A tyrosine on a loop, flanked by leucines and prolines, marked the binding site on the target, a Pseudomonas peptidase metallopeptidase domain-containing protein. Variants of a 75-residue minibinder were ranked against this site. Every structure was predicted and every effect came from comparing modelled interfaces, so nothing here was measured.

Target sequence: MTNLSTATLGFTSIRTHDSDIYQTSPDKSHSRKTRAVSAPEKYWPQNSTLKIAVYDADEKALAQIKKAANLWLPHINLTFEFVSGEEGDIRIALDYGETQSGSSALGTNAQQVPLYLPTMVLPNPYDNPRFEAIAAHEFGHALGLHHEHLHPDRTIDFNTPAVYRHFKGHGSDEAIHKDILQRLAGKNVAASEYDKNSIMHYGFSSDVLWKQPAIPWPTRLTELDKSFIASQYPKP

Starting binder: MKPKEVFEILEKDPELKETIELFKRSLSFPQIVEVHEEVKENIKNLPESKKERLREKAQLFDSFWAKRQMLELLK

The predicted pose of the binder on its target:
């Protein structure tokens, strides 16, 4: 079985942009009992234009990135403007570190990422047959979406000891729990039904599941992905 | 040069193998503070001759991101 974080993206990116590097607001006073802390407070303002800078992409790579972003665009009240140079609300680098995964800041957490750093990393499009799915997934994070397998109503029967063994080299048990095993309590999970085929869902080997077949990696946005994001960024 | 080709050259030096592995990780996960701190500390502890070799080869990157990251870590 391939490494979850390397084969399939997004795992590390969610951990890093929510807690480990940057946050939108370190509100010490807030109980935030009403904050459903995560996704809705990370949404971009409705009817805004997001400037997207892409580092080091030739025309073909840029076209693939645009194609993936455009999978979301018909369903949201936002505009994407791909710009020259290195400045933008979303700043994309291609991954030359040999991982086959992506990463992205969650929604407006991108505003907390220092301007000299990318807010999103995508795999090399020429070497990754899953590039469009990976990029679509990372754009989901950039719009403020969490991983779907953390949905409280998920139907996954994790073999918890096997999960900890399998992912031992990629983080502490606390990180593994937070990224794989926890069930989110929050506003973005309360607003839609669990979608096991969501572009925001991980794939899982049967090695980490009790008596169920492997969960395949998603390849495209589902109708639930589209309807949910449309409800969050409603067009007038 | 493509970053992979530059990495292949630098990895021939056994004293740089770990540095290049850490550097590659920092290209993939720019948002993780621990990743940046680890590669920066590794480079800081290199002999000056190895740092100069990294500065020299960084100029060969045809990637803006790879070149900028390596030069930034060498400051």
């Amino acid at each position: 079985m391939t490494n979850l974080s390397t084969a399939t993206l997004g795992f590390t990116s969610i951990r890093t942009h929510d807690s480990d590097i940057y946050q939108t607001s370190p509100d010490k006073s807030h109980s935030r009992k009403t904050r459903a802390v995560s996704a809705p407070e990370k949404y971009w303002p409705q009817n805004s234009t997001l400037k997207i800078a892409v580092y080091d992409a030739d025309e073909k790579a840029l076209a693939q990135i645009k194609k993936a972003a455009n999978l979301w665009l018909p369903h949201i009240n936002l505009t994407f403007e791909f710009v020259s140079g290195e400045e933008g609300d979303i700043r994309i680098a291609l991954d030359y570190g040999e991982t086959q995964s992506g990463s992205s800041a969650l929604g407006t957490n991108a505003q907390q990422v220092p301007l000299y750093l990318p807010t999103m990393v995508l795999p090399n499009p020429y070497d990754n047959p899953r590039f469009e799915a990976i990029a679509a997934h990372e754009f989901g994070h950039a719009l403020g979406l969490h991983h779907e397998h953390l949905h409280p109503d998920r139907t996954i029967d994790f073999n918890t000891p096997a999960v900890y063994r399998h992912f031992k080299g990629h983080g502490s048990d606390e990180a593994i729990h937070k990224d794989i095993l926890q069930r989110l309590a929050g506003k973005n999970v309360a607003a839609s039904e669990y979608d096991k085929n969501s572009i925001m869902h991980y794939g899982f080997s049967s090695d980490v599941l009790w008596k169920q077949p492997a969960i395949p990696w998603p390849t495209r946005l589902t109708e639930l992905d589209k309807s949910f994001i449309a409800s969050q960024y409603p067009k007038p | 040069m493509k970053p992979k080709e530059v990495f292949e050259i630098l990895e021939k030096d056994p004293e740089l193998k770990e540095t290049i592995e850490l550097f590659k990780r920092s290209l993939s996960f720019p948002q993780i503070v621990e990743v940046h701190e680890e590669v920066k500390e590794n480079i800081k502890n290199l002999p000056e001759s190895k740092k100069e070799r990294l500065r020299e080869k960084a100029q060969l990157f045809d990637s803006f991101w790879a070149k900028r990251q390596m030069l930034e870590l060498l400051k």

That tyrosine was target Y116. In the starting model, binder R68 lay against it and formed a salt bridge with target E86. Binder F64 and W65 met target Y55 and D56, while binder P30 rested on target P118 and V121. All swaps below were made in the binder.

The first variant, L27S/F29Y/R68A, sent predicted affinity far below that of the start. Binder L27 had leaned on target Y96, F29 had grazed target T99 and S101, and R68 had linked target E86 and Y116. The variant could not be placed reliably. Losing the leucine and arginine contacts was a plausible cause, though no swap was tested separately. The start remained the current lead.

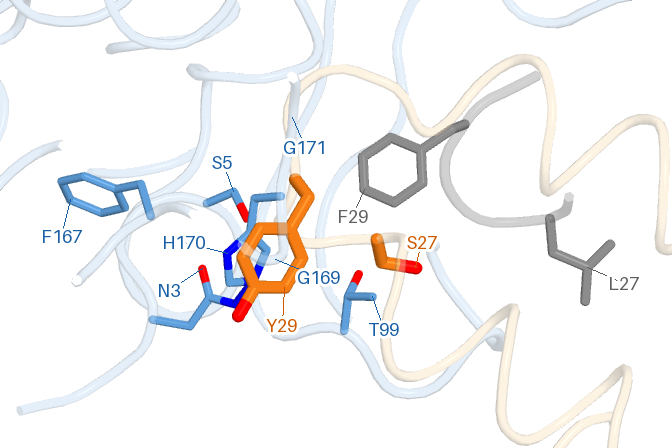
F29Y and L27S overlaid on the earlier pose near target T99, F167 and H170, with old side chains gray, new ones orange and target residues blue. In every panel, a dashed line is a polar contact in that particular model; the text goes by what most predictions agree on, which may be fewer bonds.

With L27M, predicted affinity held about level, and the swap was not kept. Methionine lay against target Y96 from helix 2 as leucine had, and binder W65 also reached that ring. Either hydrophobic side chain seemed adequate there.

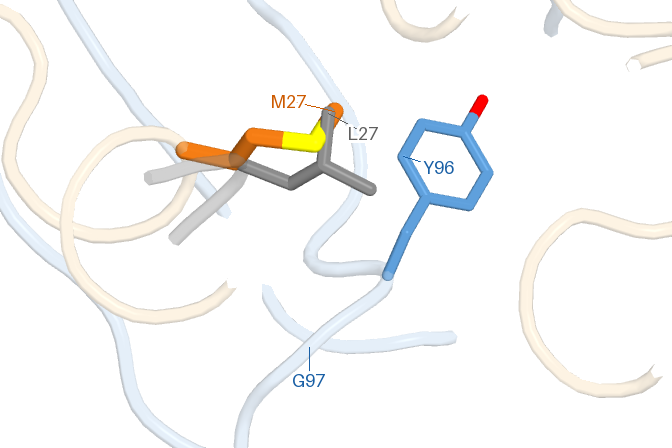
L27M beside target Y96 and G97.

W65N raised predicted affinity sharply and became the current lead. In helix 5, the tryptophan had touched target Y55, A93, L117 and P118. Asparagine gave up L117 but kept the others, along with the backbone hydrogen bond to target D56. Binder Q69 now reached target L117 and binder Q31 settled against target S104 and A105, although hydrogen bonds to target D95 and T119 were lost. The bulky indole had probably hindered the fit of the surrounding interface.

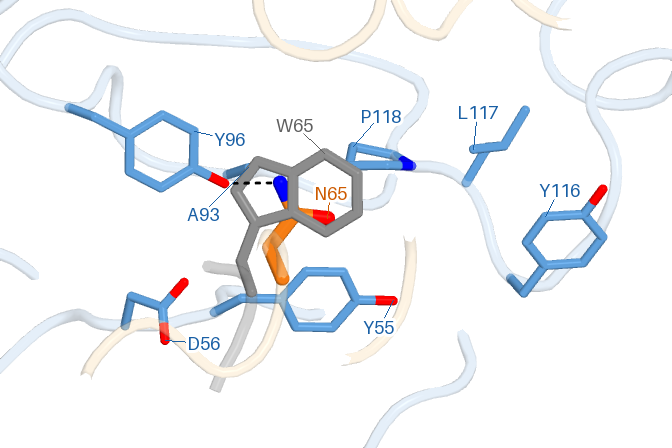
W65N among target Y55, D56, A93, L117 and P118.

Predicted affinity rose with R25Y/S28K/A66V, and all three swaps were carried forward. Positions 25 and 66 had no lasting contact with the target before or after, and position 28, in helix 2, kept its backbone hydrogen bond to target S103. Binder V33 gained contact with target P114. The contacts at the swapped positions did not explain the rise.

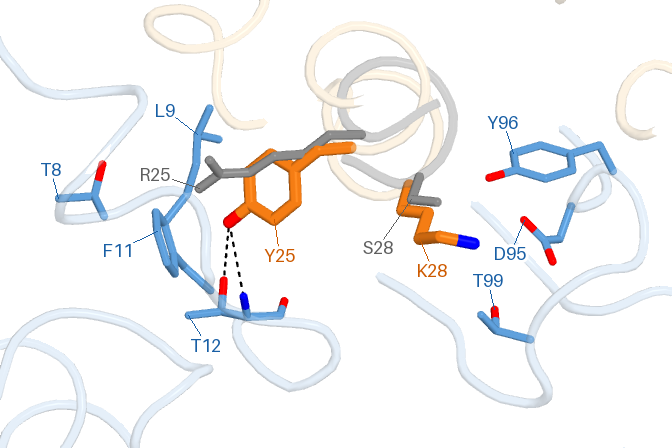
S28K and R25Y near target T8, L9, D95, Y96 and T99.

For F29A/V33Y, predicted affinity fell. Binder F29, in a loop, had lain against target S13, R15 and S103, whereas alanine only brushed S103. The new tyrosine in helix 3 kept target P114 and added L117, and the binder shifted. Either the lost ring or the added bulk could have been responsible.

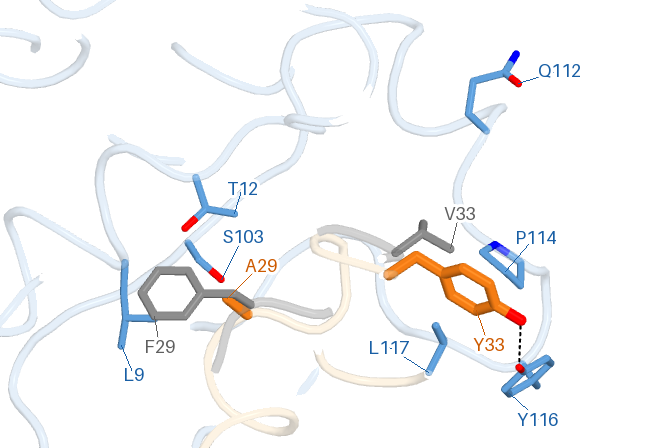
F29A and V33Y with target S103, P114, Y116 and L117.

F29T left predicted affinity essentially unchanged, so the current lead stayed. Threonine only skimmed target R15 and S103, which suggested that the phenylalanine's contacts were dispensable. It also cast some suspicion on V33Y in the previous variant, though alanine and threonine need not behave alike.

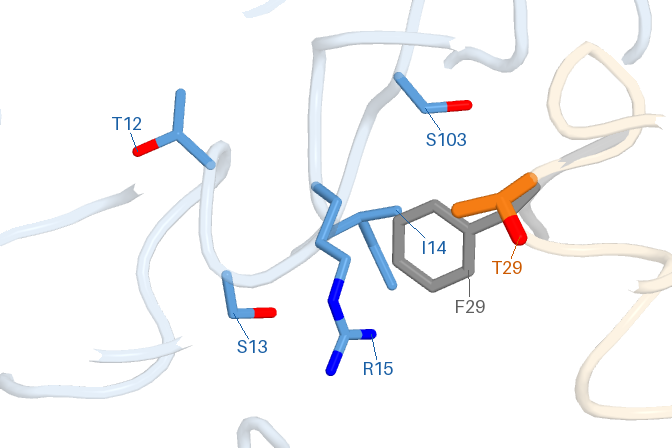
F29T near target S13, R15 and S103.

H36F/N65S brought a rise in predicted affinity and took over as the current lead. In helix 3, phenylalanine lost the histidine's hydrogen bond to target Y116 but stayed against Y116 and L117, a surface suited to a nonpolar ring. Serine at 65 kept target Y55 and the backbone bond to target D56 while letting go of target A93. Binder K4 gained a salt bridge to target E98, and binder Q69 reached target P118. A more hydrophobic 36 or a smaller 65 may have helped, but their effects could not be separated.

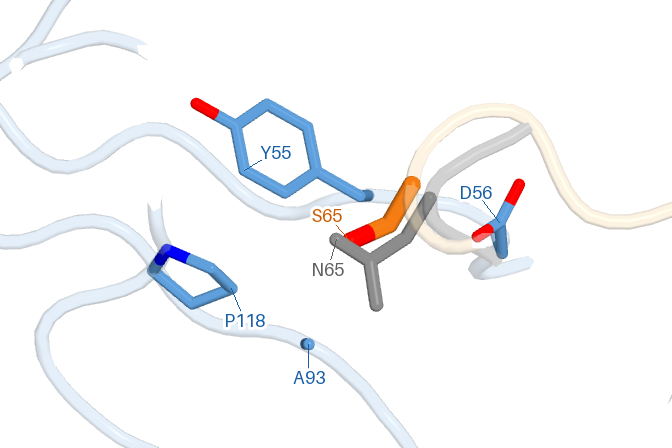
N65S beside target Y55, D56, A93 and P118.

Predicted affinity fell steeply with F29L/P30K/F36G, and no dependable binding pose emerged. Binder F29 had touched target S103, P30 had rested on target P118 and V121, and F36 had covered target Y116 and L117. Since position 29 had tolerated threonine, the likelier causes were a charge on the nonpolar patch under P30 and a glycine that removed a ring and could loosen helix 3.

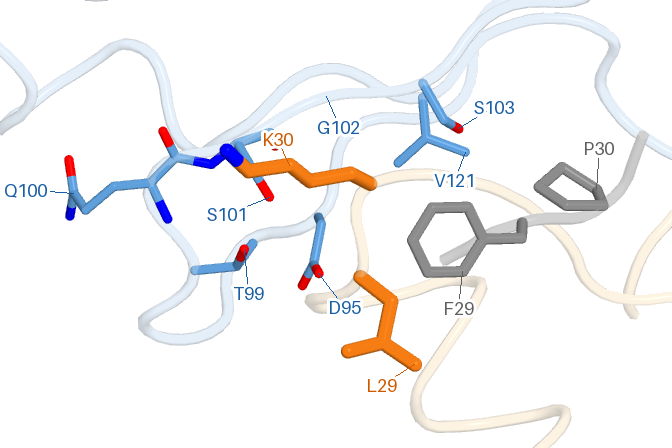
P30K and F29L overlaid on the earlier pose, near target D95, T99, S103 and V121.

The single swap E72L caused a large fall in predicted affinity. Leucine still met target Y116 from helix 5, as glutamate had, but the binder moved. Binder K4 lost its salt bridge to target E98, and binder K28 and F29 left target S103. New contacts with target Y96, V113 and T119 did not compensate. The glutamate seemed to help set the binder's orientation in a way that a nonpolar side chain could not.

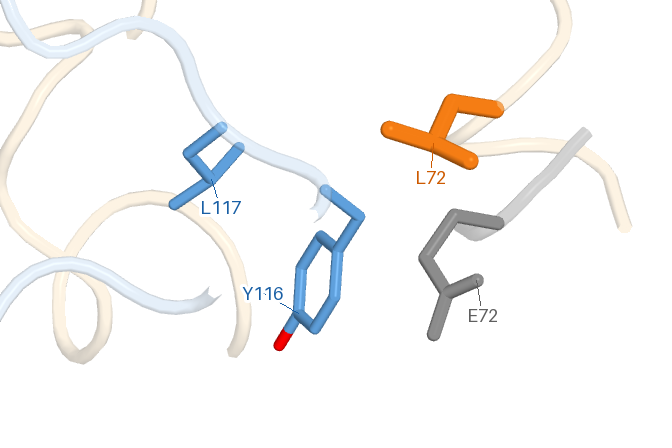
E72L next to target Y116 and L117.

E37R/E72R lowered predicted affinity greatly. Position 37, in helix 3, lost a glancing contact with target Y116, while arginine at 72 stayed against that ring. Such small contact changes did not account for the fall, leaving the charge reversals as a possible cause.

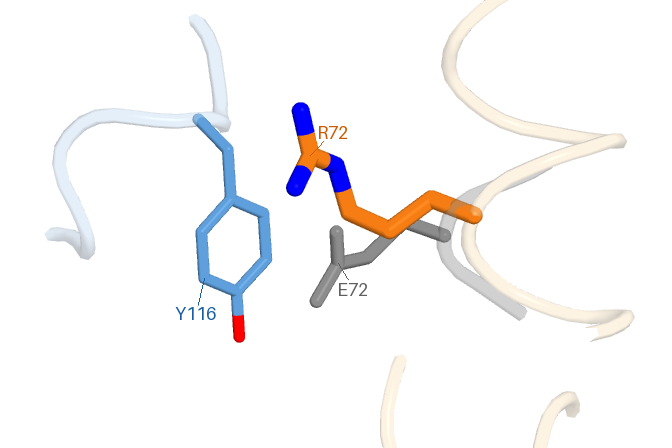
E72R beside target Y116.

With P30F/D62N/S65N, predicted affinity dropped far below the current lead's, and the binder's placement became uncertain. Binder D62 had only grazed target D56, and asparagine at 65 had been accommodated in earlier leads. Suspicion therefore fell mostly on P30F, which put a large ring where a compact, rigid proline had fitted against target P118 and V121, though that swap was not isolated.

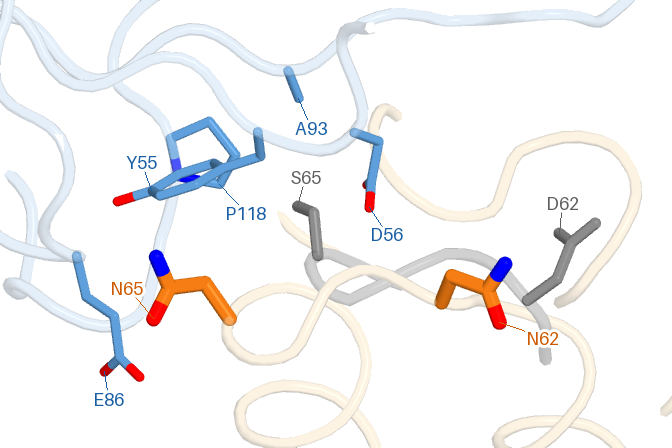
D62N and S65N overlaid on the earlier pose, near target Y55, D56 and E86.

Predicted affinity stayed about the same with E34A, which was not adopted. Neither side chain at this helix 3 position held a stable contact with the target. The binder shifted and its V33 reached target V113, with no evident benefit.

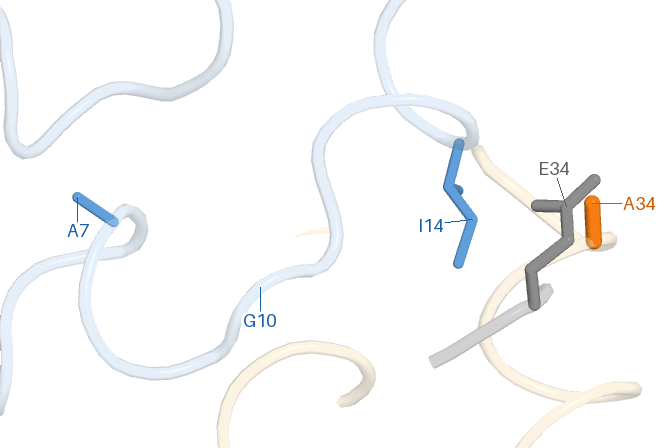
E34A near target A7, G10 and I14.

Q69W made predicted affinity fall sharply. The glutamine in helix 5 had lain against target L117 and P118, but tryptophan kept only L117. As the pose changed, binder V33 lost target P114 and binder F64 lost target Y55. The indole was probably too large for this spot.

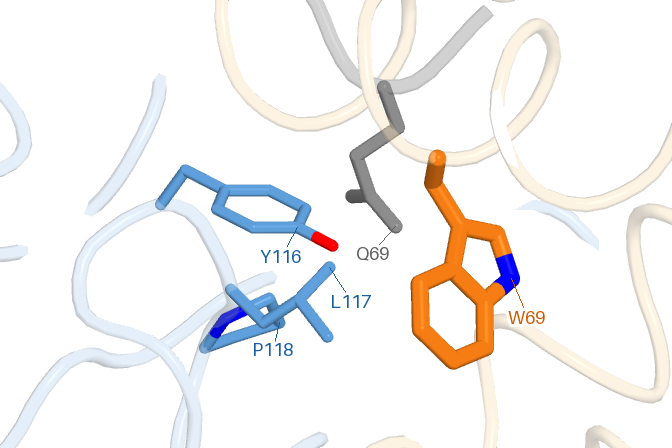
Q69W against target Y116, L117 and P118.

A steep fall in predicted affinity followed P30R/R68W/E72M, for which no trustworthy pose was found. The swaps removed the proline on target P118 and V121, the arginine that bonded to target Y55 and E86, and the glutamate on target Y116. Any of these losses could have contributed.

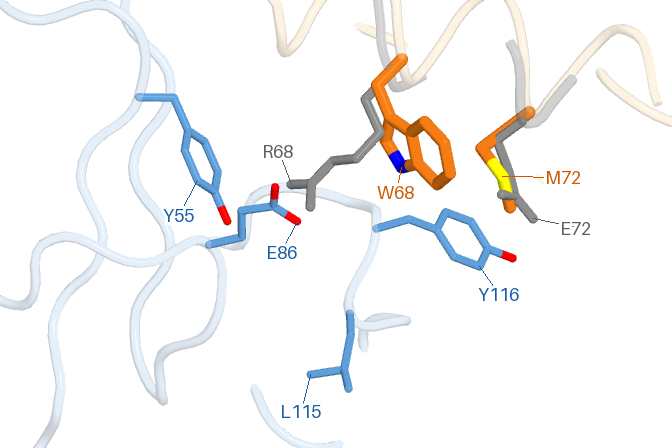
R68W and E72M overlaid on the earlier pose, near target Y55, E86, L115 and Y116.

E72R on its own cut predicted affinity heavily. Arginine still touched target Y116, but binder R68 lost that ring, and binder F64 lost target Y55 and E86. Binder E8 also came close to the like-charged target E98. Position 72 lay one helical turn from R68, so the glutamate may have held that arginine in place by charge attraction, which neither leucine nor another arginine could supply.

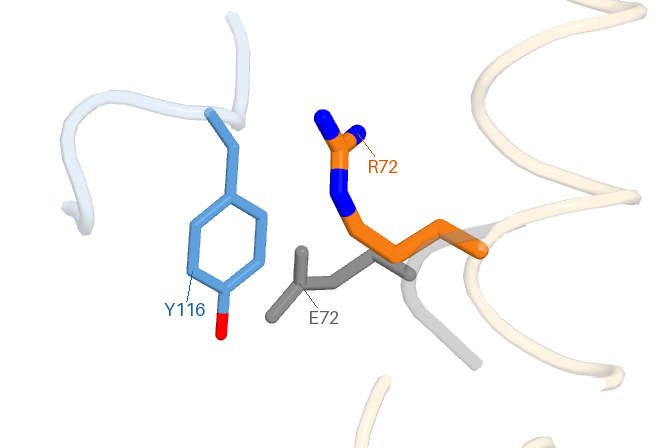
E72R with target Y116.

Predicted affinity was far lower for E38A/S65Y/E72R. Alanine at 38, a helix 3 position previously without lasting contact, brushed target L4 and L9. Tyrosine at 65 reached target A93 and P118 but lost target Y55 and the backbone bond to target D56. In the shifted pose, binder S63, F64 and R68 lost their holds on target D56, Y55 and Y116, respectively. The tyrosine looked disruptive, but E72R alone had been enough for a large fall.

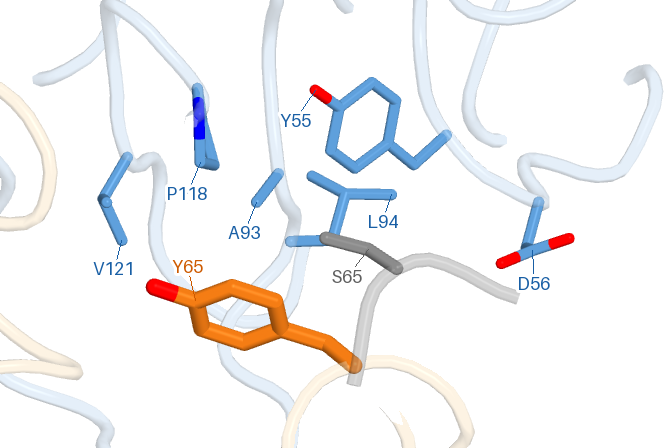
S65Y among target Y55, D56, A93 and P118.

E34D made no appreciable difference to predicted affinity and was set aside. The shorter acid, like glutamate and alanine, formed no lasting contact with the target, consistent with a position that contributed little.

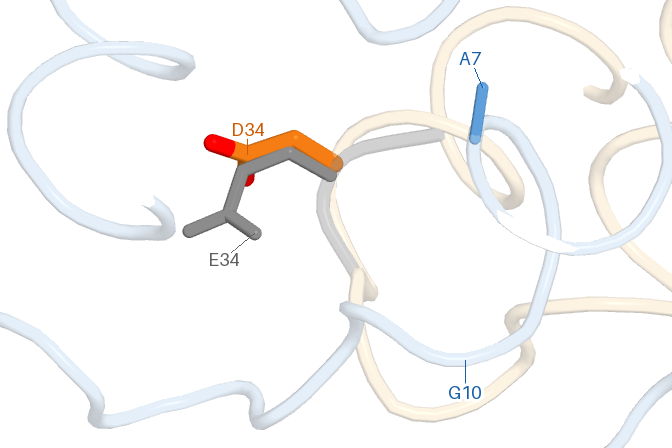
E34D near target A7 and G10.

With E38A/E72R, predicted affinity fell a long way. The binder shifted, its A38 met target L4, and its S65 gained a hydrogen bond to target D56. Arginine at 72 stayed on target Y116, but binder R68 again lost that ring and binder F64 lost target Y55 and E86. These losses matched those of E72R alone, making that swap the likely cause.

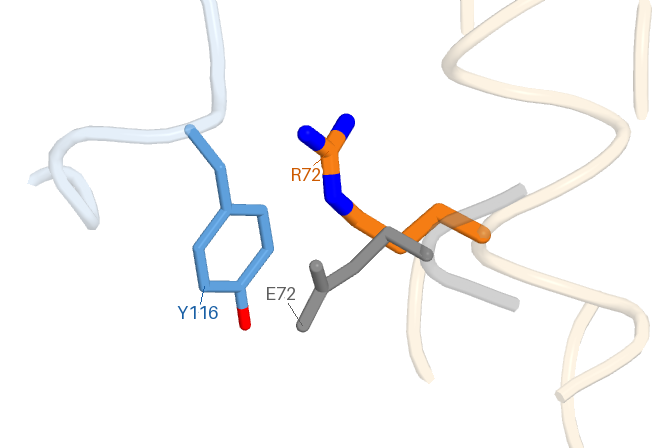
E72R alongside target Y116.

The best design overall was the lead established by H36F/N65S. It differed from the start by R25Y/S28K/H36F/W65S/A66V, and had far higher predicted affinity and a confidently modelled interface.

Final binder: MKPKEVFEILEKDPELKETIELFKYSLKFPQIVEVFEEVKENIKNLPESKKERLREKAQLFDSFSVKRQMLELLK

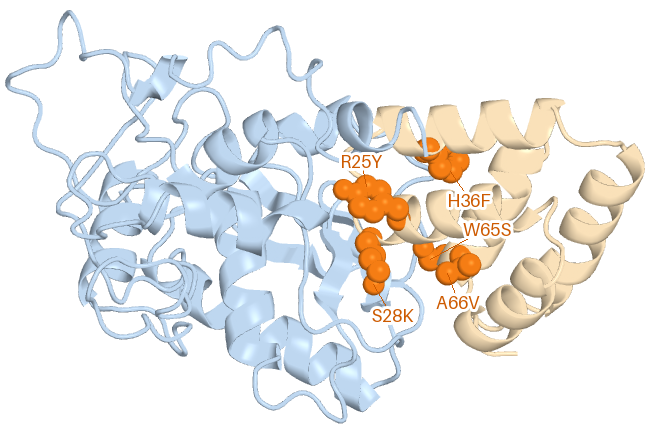
The final complex, with the target pale blue, the binder pale orange and side chains that differ from the start as orange spheres.

The predictions favored a binder that covered the target's P114 to P118 loop with V33, F36, R68, Q69 and E72, and set a compact P30 on target P118 and V121. They favored a small polar residue at 65, where replacing tryptophan gave the clearest gain, with the backbone of binder 64 and 65 bonded to target D56 and the F64 ring on target Y55. In the final model, binder R68, K28 and K4 paired with target E86, D95 and E98, respectively, and binder Q31 hydrogen-bonded to target S103, though none of these was tested alone.

Binder position 27 tolerated methionine, 29 threonine, and 34 alanine or aspartate. The predictions disfavored tryptophan at 65 or 69, and leucine or arginine in place of the glutamate at 72. Every variant that replaced P30 or R68 also fared badly, always alongside other swaps, so the predictions leaned toward keeping both.